# A nanobody against a putative Chloroflexota aldolase

The surface our nanobody covers is a largely nonpolar patch of loops, strands and helix edges, with charged residues at its rim. It belongs to a putative 4-hydroxy-4-methyl-2-oxoglutarate aldolase from Chloroflexota.

Target sequence: MSMEIRCLFPDLGPMVGYAATATIRAKSPGHGDQTALYQHVRDVAGPRVVVVQDLDEPPGLGSLWGEVNATIFGALGCAGCVTNGCVRDLKEARAMGFHFFAAGPGVSHAYVRVESAGEPVTVGGLRVSPGDLIHADQHGVLLIPIEVAAELASAAERVVAAEQRLLRWVRSPEFDADELIERRRIKH

Starting nanobody: QVQLQESGGGTVQPGGSLKLSCSAAPEISRRIFYMGWFRQAPGQEREFVAGIWLSIGIAYYADSVKGRFTISRDNAMNAVYLQMNSVKAEDTAVYYCAAKVTAAGFTREEFYKYWGQGTQVTVSS

Modelled complex:
């Protein structure tokens, strides 16, 4: 994820959820379809993260995210948003525990509207498809393959536990160097 | 009635192990996204220990317990477990199970809707 997108509420801890995707524009008037976004969010398994590509150049002329949308999408089971654009009402969103990952604060809606929902987006150099598992914290935003995340966590826990058991034995009065050599030979 | 039920507390020697359990009542189990453990020593503020996203199994730990404690889930039983290994005197506290109906803010106790009554863990030399 690009350094342009920052965690605005690092004290909330990490954000994890399945991606719901949308694009917005705000530079000039036009027709949008926010109902399509609500429907798409409902169709993504919870917990959810809303990933919004701001299509303006430069991005951030208007913001989709403020207190009203943080409240609505929070009620829809969303943990927060990730956008290359701007956000508003930081104190209100933080108070409800809704994460903002964004380029920074903004002050205006401008002509903000949802151009599309449920299509792949690119935000901060990261291509995100609907249903991708998002992990985000103060150090960045990344995608986690669901099968790899569960397998990796389990394997890492087993290795740490085995190492801790070995260290406890080596540090104990029951430690025997001949036994250590025998254990290592069997393990290969 | 009781919506989260802890069990497994007790006395353990330094360096020992203990396993805590927490089950969620059926009426809340479909509304919760995240379950976790907080602890409170006498005269201290309650602090986050560990938590887990129920649907995806990803866990997070306070720095003070990383590498020693492991949280796990059993979604069929609507339960989470805290395996406490290599315990230290400073782990002595009342341990509270807690559950969230919102998806973010999981290290902050103010965002948890449901709380257990607590179970005492005492690490004695």
């Amino acid at each position: 994820m690009s350094m342009e997108i920052r965690c605005l509420f690092p004290d909330l801890g990490p954000m994890v959820g399945y991606a719901a995707t949308a694009t917005i524009r705000a530079k000039s008037p036009g027709h949008g379809d926010q109902t399509a976004l609500y429907q798409h969010v409902r169709d993504v398994a919870g917990p959810r993260v809303v990933v919004v590509q701001d299509l303006d150049e430069p991005p951030g002329l208007g913001s989709l995210w403020g207190e009203v949308n943080a409240t609505i999408f929070g009620a829809l089971g969303c943990a927060g948003c990730v956008t290359n654009g701007c956000v508003r009402d930081l104190k209100e969103a933080r108070a409800m525990g809704f994460h903002f990952f964004a380029a920074g604060p903004g002050v205006s809606h401008a002509y903000v509207r949802v151009e599309s929902a449920g299509e792949p987006v690119t935000v901060g150099g990261l291509r995100v498809s609907p249903g991708d598992l998002i992990h985000a914290d103060q150090h960045g935003v990344l995608l986690i393959p669901i099968e790899v995340a569960a397998e990796l966590a389990s394997a890492a826990e087993r290795v740490v536990a085995a190492e801790q058991r070995l260290l406890r034995w080596v540090r104990s009065p029951e430690f025997d160097a001949d036994e250590l050599i025998e254990r290592r030979r069997i393990k290969h | 009635q009781v919506q989260l039920q802890e069990s497994g507390g007790g006395t353990v020697q330094p360096g020992g192990s203990l396993k805590l359990s927490c089950s969620a009542a059926p009426e809340i189990s479909r509304r919760i996204f995240y379950m976790g453990w907080f602890r409170q020593a006498p005269g201290q503020e309650r602090e986050f220990v560990a938590g887990i996203w129920l649907s995806i199994g990803i866990a997070y730990y306070a720095d003070s317990v990383k590498g020693r404690f492991t949280i796990s889930r059993d979604n069929a039983m609507n339960a989470v477990y805290l395996q406490m290994n290599s315990v230290k005197a400073e782990d002595t506290a009342v341990y509270y199970c807690a559950a969230k109906v919102t998806a973010a803010g999981f290290t902050r106790e103010e965002f948890y809707k449901y709380w257990g009554q607590g179970t005492q863990v005492t690490v004695s030399s």

Numbering runs sequentially along each chain, without an antibody scheme. Every structure here is computed and every outcome comes from comparing predicted interfaces; nothing is measured.

At the start, the binder's CDR1 meets target Pro47 and Gly77, and CDR2 lies over target Val16 and Tyr18. CDR3 reaches target Leu12 to Pro14, Ala79, and Ala95 to Gly97.

## 1. S55G/Y60L/G105R/F111L

With S55G/Y60L/G105R/F111L, predicted affinity is far lower than at the start, and the model finds no reliable pose. Two aromatic contacts are at stake: binder Tyr60 rests on target Pro14 and Val16 and hydrogen-bonds to His135, while binder Phe111 covers target Leu12 and Ala95 to Gly97. Leucines may fill these places poorly, but the four edits cannot be separated.

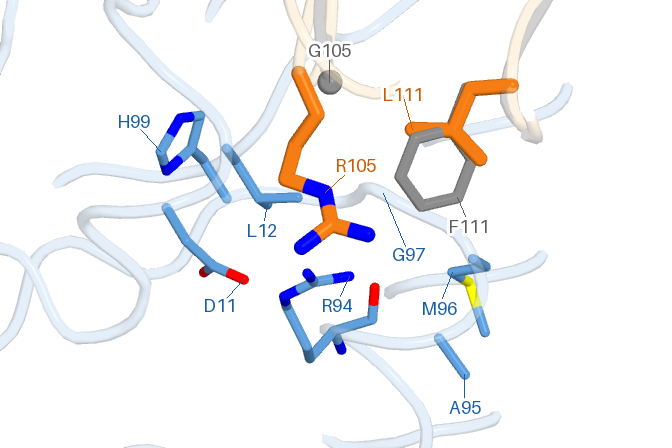
F111L and G105R on the earlier pose near target Leu12 and Arg94 to Gly97, with old side chains gray, new ones orange and target residues blue. Dashes in these pictures mark polar contacts in a single prediction; the text follows the consensus of the predictions, so the two can differ.

## 2. Y60R/G105A/F106Y/T107I

Y60R/G105A/F106Y/T107I underperforms the starting design in silico, again without a dependable pose. Arginine puts a charge where binder Tyr60 meets nonpolar surface. The other edits enlarge consecutive CDR3 residues beside target Leu12 to Pro14, where room may be short.

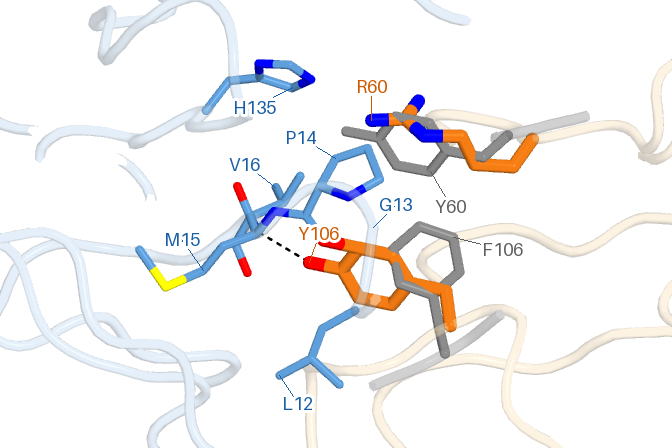
Y60R and F106Y beside target Gly13, Pro14, Val16 and His135.

## 3. F33V

F33V improves the modelled interface and becomes the best design so far. Binder Phe33 lies against target Pro47 and Gly77, whereas the smaller valine makes no lasting contact. The pose shifts, bringing binder Ile58 onto target Ala149 and binder Ala104 onto target Gly97. The gain plausibly comes from this reseating.

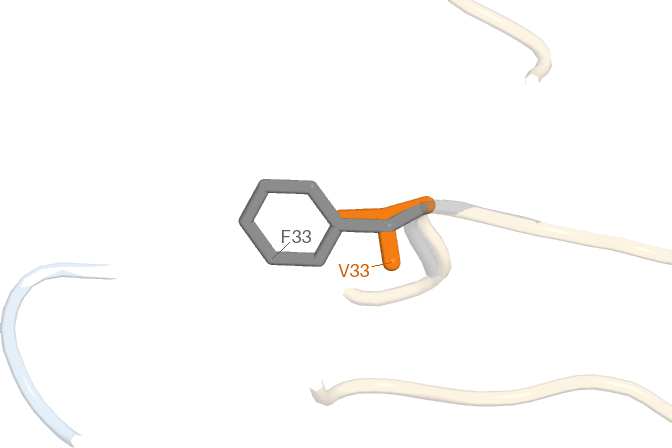
F33V with the old binder laid onto the new pose, and no target residue close enough to draw.

## 4. S55N/A103P

S55N/A103P scores about level with the best design so far and is not kept. In CDR2, asparagine makes the same hydrogen bond as serine, to the backbone of target Gly46. In CDR3, proline extends alanine's contact with target Ala79 to Gly77 and Cys78, without evident benefit.

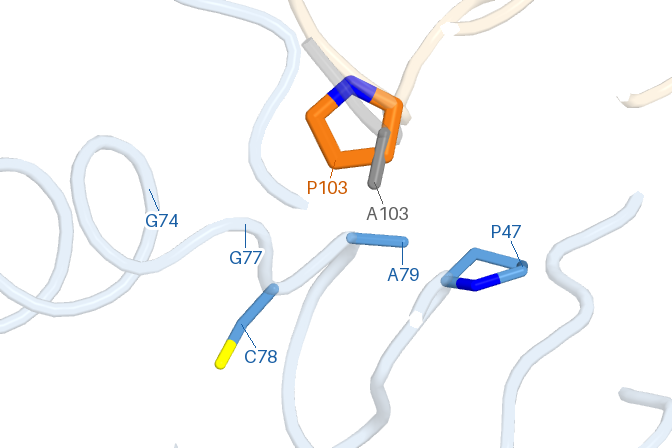
A103P beside target Gly77, Cys78 and Ala79.

## 5. I56V/I58L/A104E/R108K

I56V/I58L/A104E/R108K is much less likely to bind, by the model, which cannot place it with confidence. Valine shortens binder Ile56, which touches target Tyr18 and Pro47. Glutamate brings a charge where binder Ala104 fits against target Ala79 and Gly97. Either could be costly, though neither is tested alone.

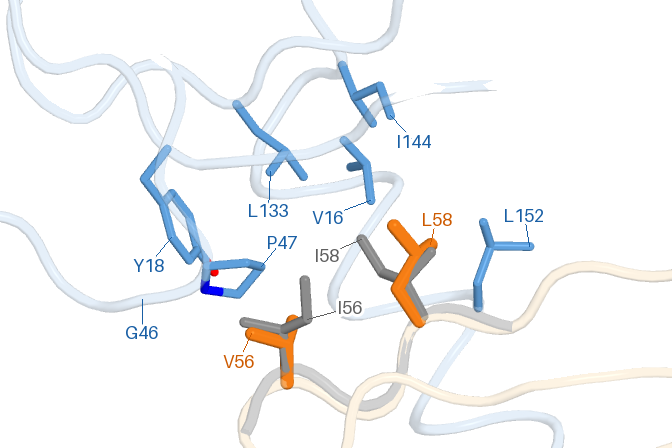
I56V and I58L on the earlier pose, near target Val16, Tyr18, Pro47 and Leu133.

## 6. S55N/F106P

With S55N/F106P, predicted affinity is far higher, and both edits are carried forward. Binder Asn55 keeps the bond to target Gly46. Binder Pro106 touches target Gly13 as well as Pro14, where phenylalanine reaches only Pro14.

Nearby, binder Thr107 gains a hydrogen bond to the backbone of target Asp11. CDR2 resettles: Trp53 trades target Pro47 for Pro14, Ile56 gains target Leu133, and Ile58 and Tyr60 lose target Ala149 and His135, respectively. Proline may stiffen CDR3 in a suitable shape. Variant 4 hints that S55N matters less, but F106P is never isolated.

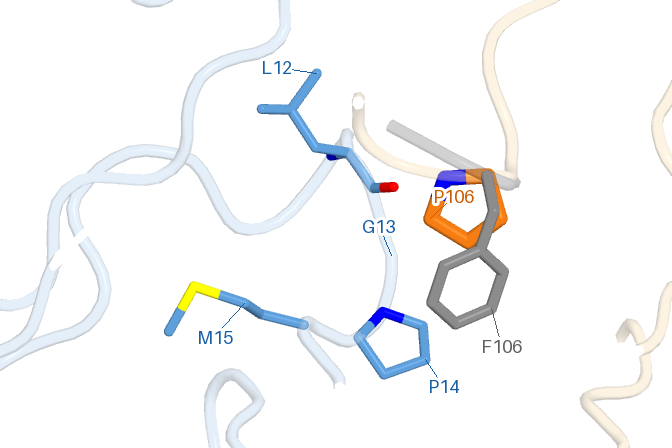
F106P beside target Leu12, Gly13 and Pro14.

## 7. N55D/G57H/Y60H/F111L

N55D/G57H/Y60H/F111L scores far below the best design so far and yields no trustworthy pose. Aspartate lacks the side-chain hydrogen-bond donor that binder Asn55 can offer target Gly46, and histidine adds bulk at binder Gly57, near target Ala153. Both Tyr60 and Phe111 are again replaced, so the cause stays open.

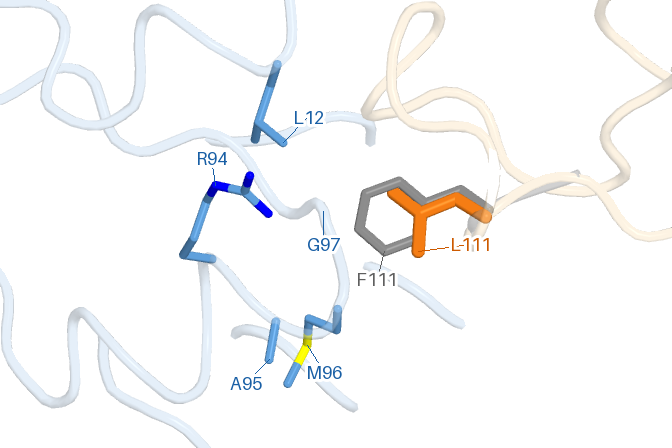
F111L on the earlier pose, near target Ala95, Met96 and Gly97.

## 8. T107L/R108N

Under T107L/R108N, the modelled interface deteriorates sharply. Binder Thr107 hydrogen-bonds to the backbone of target Asp11 and Leu12, including a main-chain pairing with Leu12; leucine merely touches Gly13. Binder Asn108 exchanges arginine's salt bridge with target Asp11 for a hydrogen bond to its backbone. CDR3 appears to lose much of its polar anchoring.

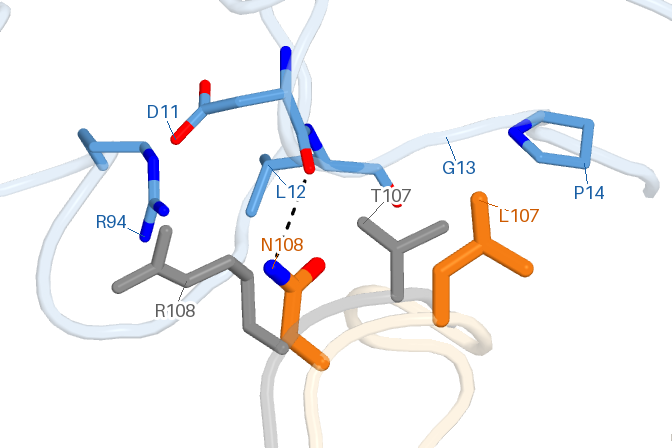
T107L and R108N beside target Asp11, Leu12, Gly13 and Arg94.

## 9. T107L

T107L alone also underperforms by a wide margin in silico. Leucine rests on target Gly13 and Pro14, but threonine's hydrogen bonds are gone, and several CDR2 contacts rearrange. In this setting, nonpolar contact apparently cannot make up for the lost backbone bonds.

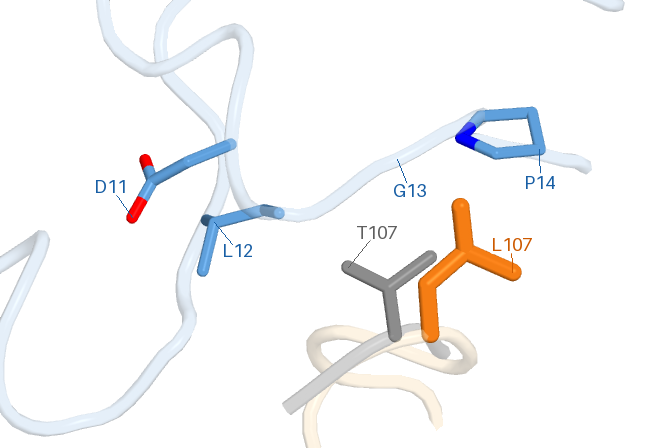
T107L beside target Asp11 to Pro14.

## 10. I58F/Y60R/G105D/T107V

I58F/Y60R/G105D/T107V has much lower predicted affinity and no convincing pose. Valine removes the hydroxyl of binder Thr107, and aspartate replaces binder Gly105, whose backbone pairs with target Gly97. CDR2 also gains bulk and charge over nonpolar surface. Any of these might disturb the fit.

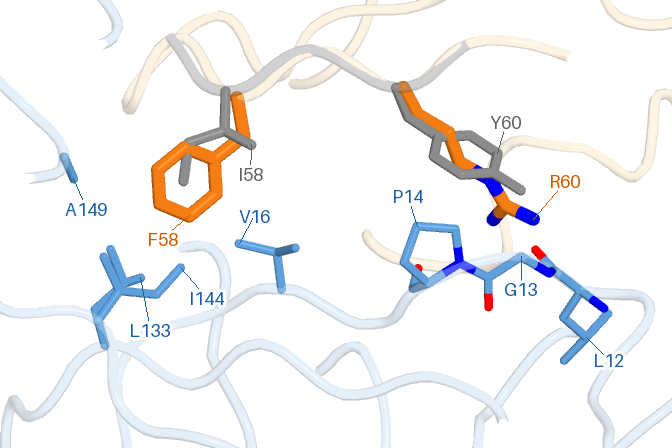
I58F and Y60R on the earlier pose, near target Pro14, Val16, Ile144 and Ala149.

## 11. R108N

R108N by itself scores below the best design so far. Binder Arg108 forms a salt bridge with target Asp11 and leans on Leu12, while asparagine only grazes them. Here those contacts seem to outweigh any repulsion from the target's nearby Arg94.

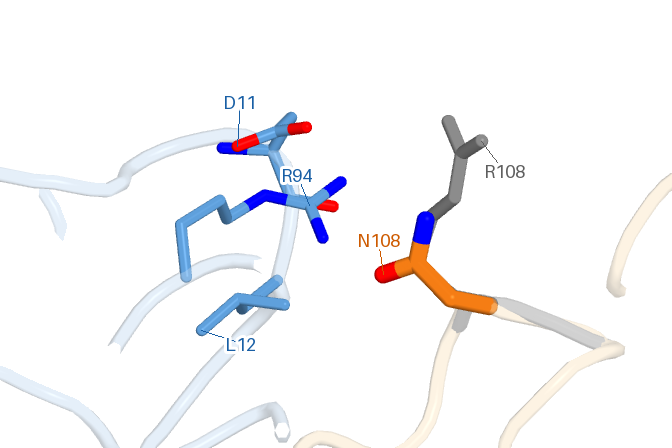
R108N beside target Asp11, Leu12 and Arg94.

## 12. V33Y/L54W/T107L/R108N

V33Y/L54W/T107L/R108N outperforms the best design so far in silico, and all four edits are carried forward. Binder Tyr33 recovers the contacts with target Pro47 and Gly77, so an aromatic ring can suit this position after all. Binder Trp54, like the leucine before it, makes no consistent contact, and Asn108 remains at the fringe.

This time binder Leu107 keeps the main-chain bond to target Leu12 while resting on Leu12 and Gly13. Compared with variant 8, only V33Y/L54W differs, so one or both edits change the outcome, perhaps by seating the binder so that this bond survives.

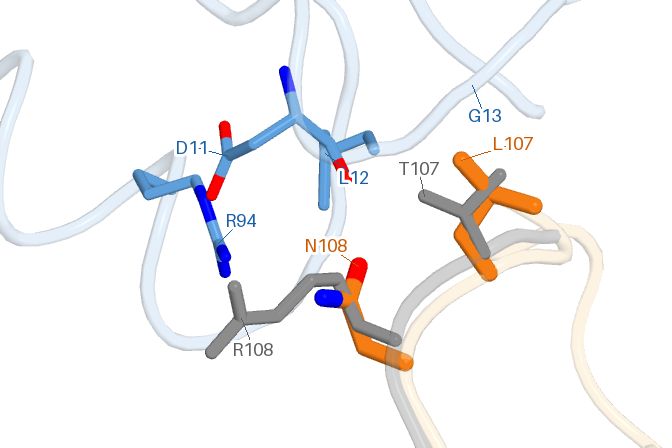
T107L and R108N near target Asp11, Leu12, Gly13 and Arg94.

## 13. A103G/G105Y/P106G/L107N

By the model, A103G/G105Y/P106G/L107N is far less likely to bind, and its pose is uncertain. Glycines remove the side chains that meet target Ala79, Gly13 and Pro14, and probably loosen CDR3. Tyrosine adds a large ring near target Leu12 and Gly97, and asparagine makes binder position 107 polar.

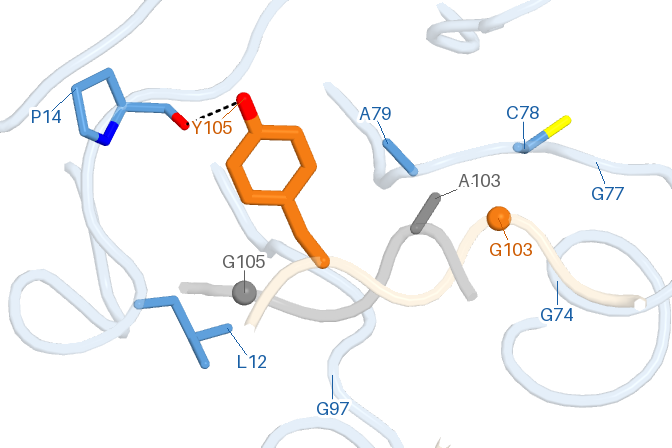
G105Y and A103G near target Leu12, Ala79 and Gly97.

## 14. N108T

N108T lowers predicted affinity greatly. Binder Asn108 only brushes target Asp11, Leu12 and Arg94, and threonine has no stable contact, so local contacts do not explain the size of the drop. The pose shifts, however, and binder Tyr33, Trp53 and Ala104 lose target Gly77, Pro14 and Gly97, respectively, while other contacts form. Threonine's branching may alter the loop's shape.

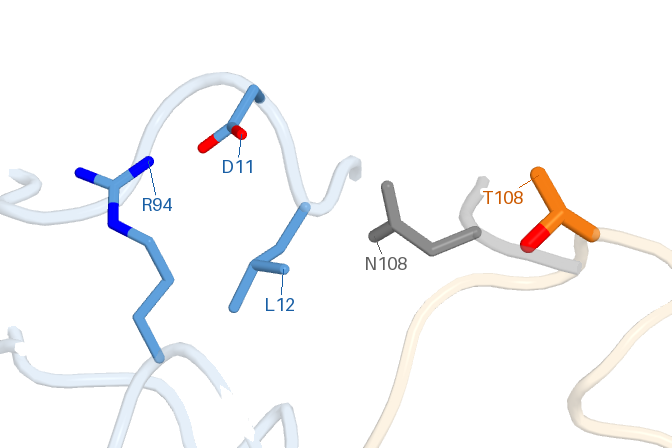
N108T near target Asp11, Leu12 and Arg94.

## 15. Y33L/G57R/P106I/L107K

The modelled interface deteriorates severely with Y33L/G57R/P106I/L107K. Binder Leu33 loses tyrosine's contacts, Arg57 finds no partner, and Ile106 keeps target Pro14 but not Gly13. Binder Lys107 loses both the packing and the main-chain bond at target Leu12. The pose shifts too, probably because several supports go at once.

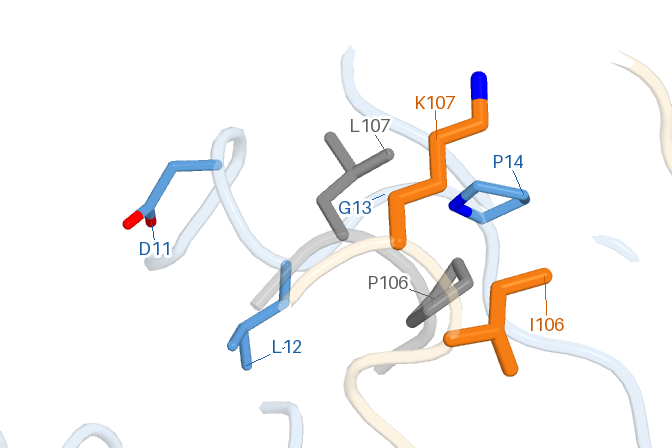
P106I and L107K near target Asp11 to Pro14.

## 16. L107T/E110V

L107T/E110V scores below the best design so far. Threonine regains its bond to the backbone of target Asp11, but lacks leucine's packing and main-chain pairing with target Leu12. Valine gives up binder Glu110's faint contact with target Arg94. The Leu12 pairing may matter more than which residue supplies it, though E110V could contribute.

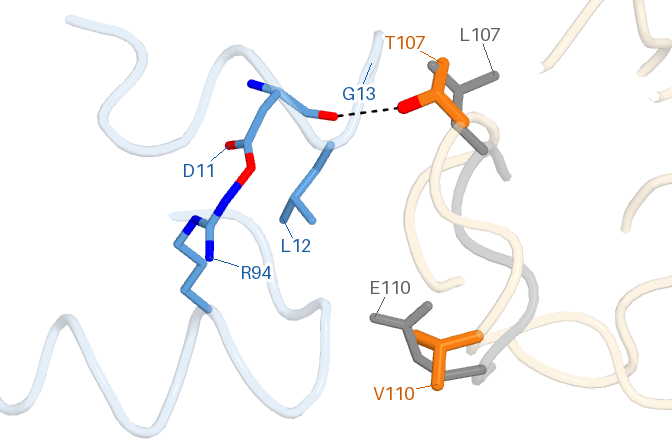
L107T and E110V near target Asp11, Leu12 and Arg94.

## 17. I58V/Y60P/G105K/L107G

I58V/Y60P/G105K/L107G underperforms heavily in silico, with no credible pose. The edits shrink the binder side chains that meet target Ala149, Pro14 and Leu12, and put a long, charged lysine near target Gly97. Lost packing is a plausible cause, but no single edit can be blamed.

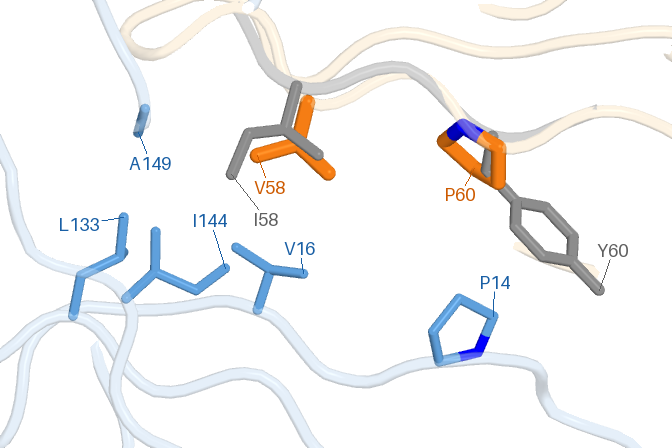
I58V and Y60P on the earlier pose, near target Pro14, Val16 and Ala149.

## What this target wants

The overall best is variant 12, which differs from the start by F33Y/L54W/S55N/F106P/T107L/R108N. Its modelled interface is confident, and its predicted affinity is far higher than the starting design's.

Final nanobody: QVQLQESGGGTVQPGGSLKLSCSAAPEISRRIYYMGWFRQAPGQEREFVAGIWWNIGIAYYADSVKGRFTISRDNAMNAVYLQMNSVKAEDTAVYYCAAKVTAAGPLNEEFYKYWGQGTQVTVSS

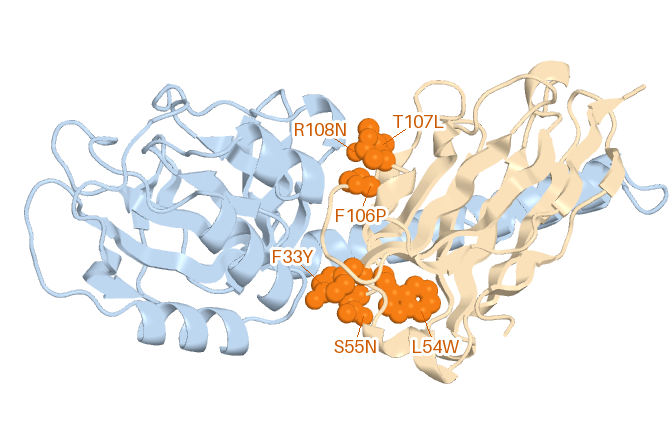
The final complex, with the target pale blue, the binder pale orange and side chains that differ from the start as orange spheres.

The predictions favor broad nonpolar coverage. In CDR1, Tyr33 lies on target Pro47 and Gly77. In CDR2, Trp53 and Tyr60 bring aromatic rings to target Pro14, Ile56 meets target Tyr18, Pro47 and Leu133, and Ile58 meets target Ala149.

For CDR3, they favor small residues at 103 and 104 against target Ala79 and Gly97, proline at 106 against target Gly13 and Pro14, and Phe111 over target Ala95 to Gly97. Position 107 does best when its backbone pairs with target Leu12, through threonine in one setting and leucine in another.

The predictions argue against breaking that pairing, putting threonine at 108, or adding charges over the nonpolar patch. Every variant that replaces binder Gly57, Tyr60, Gly105 or Phe111 also fares worse. Those edits, like the added charges, always come with others, so these warnings are tentative.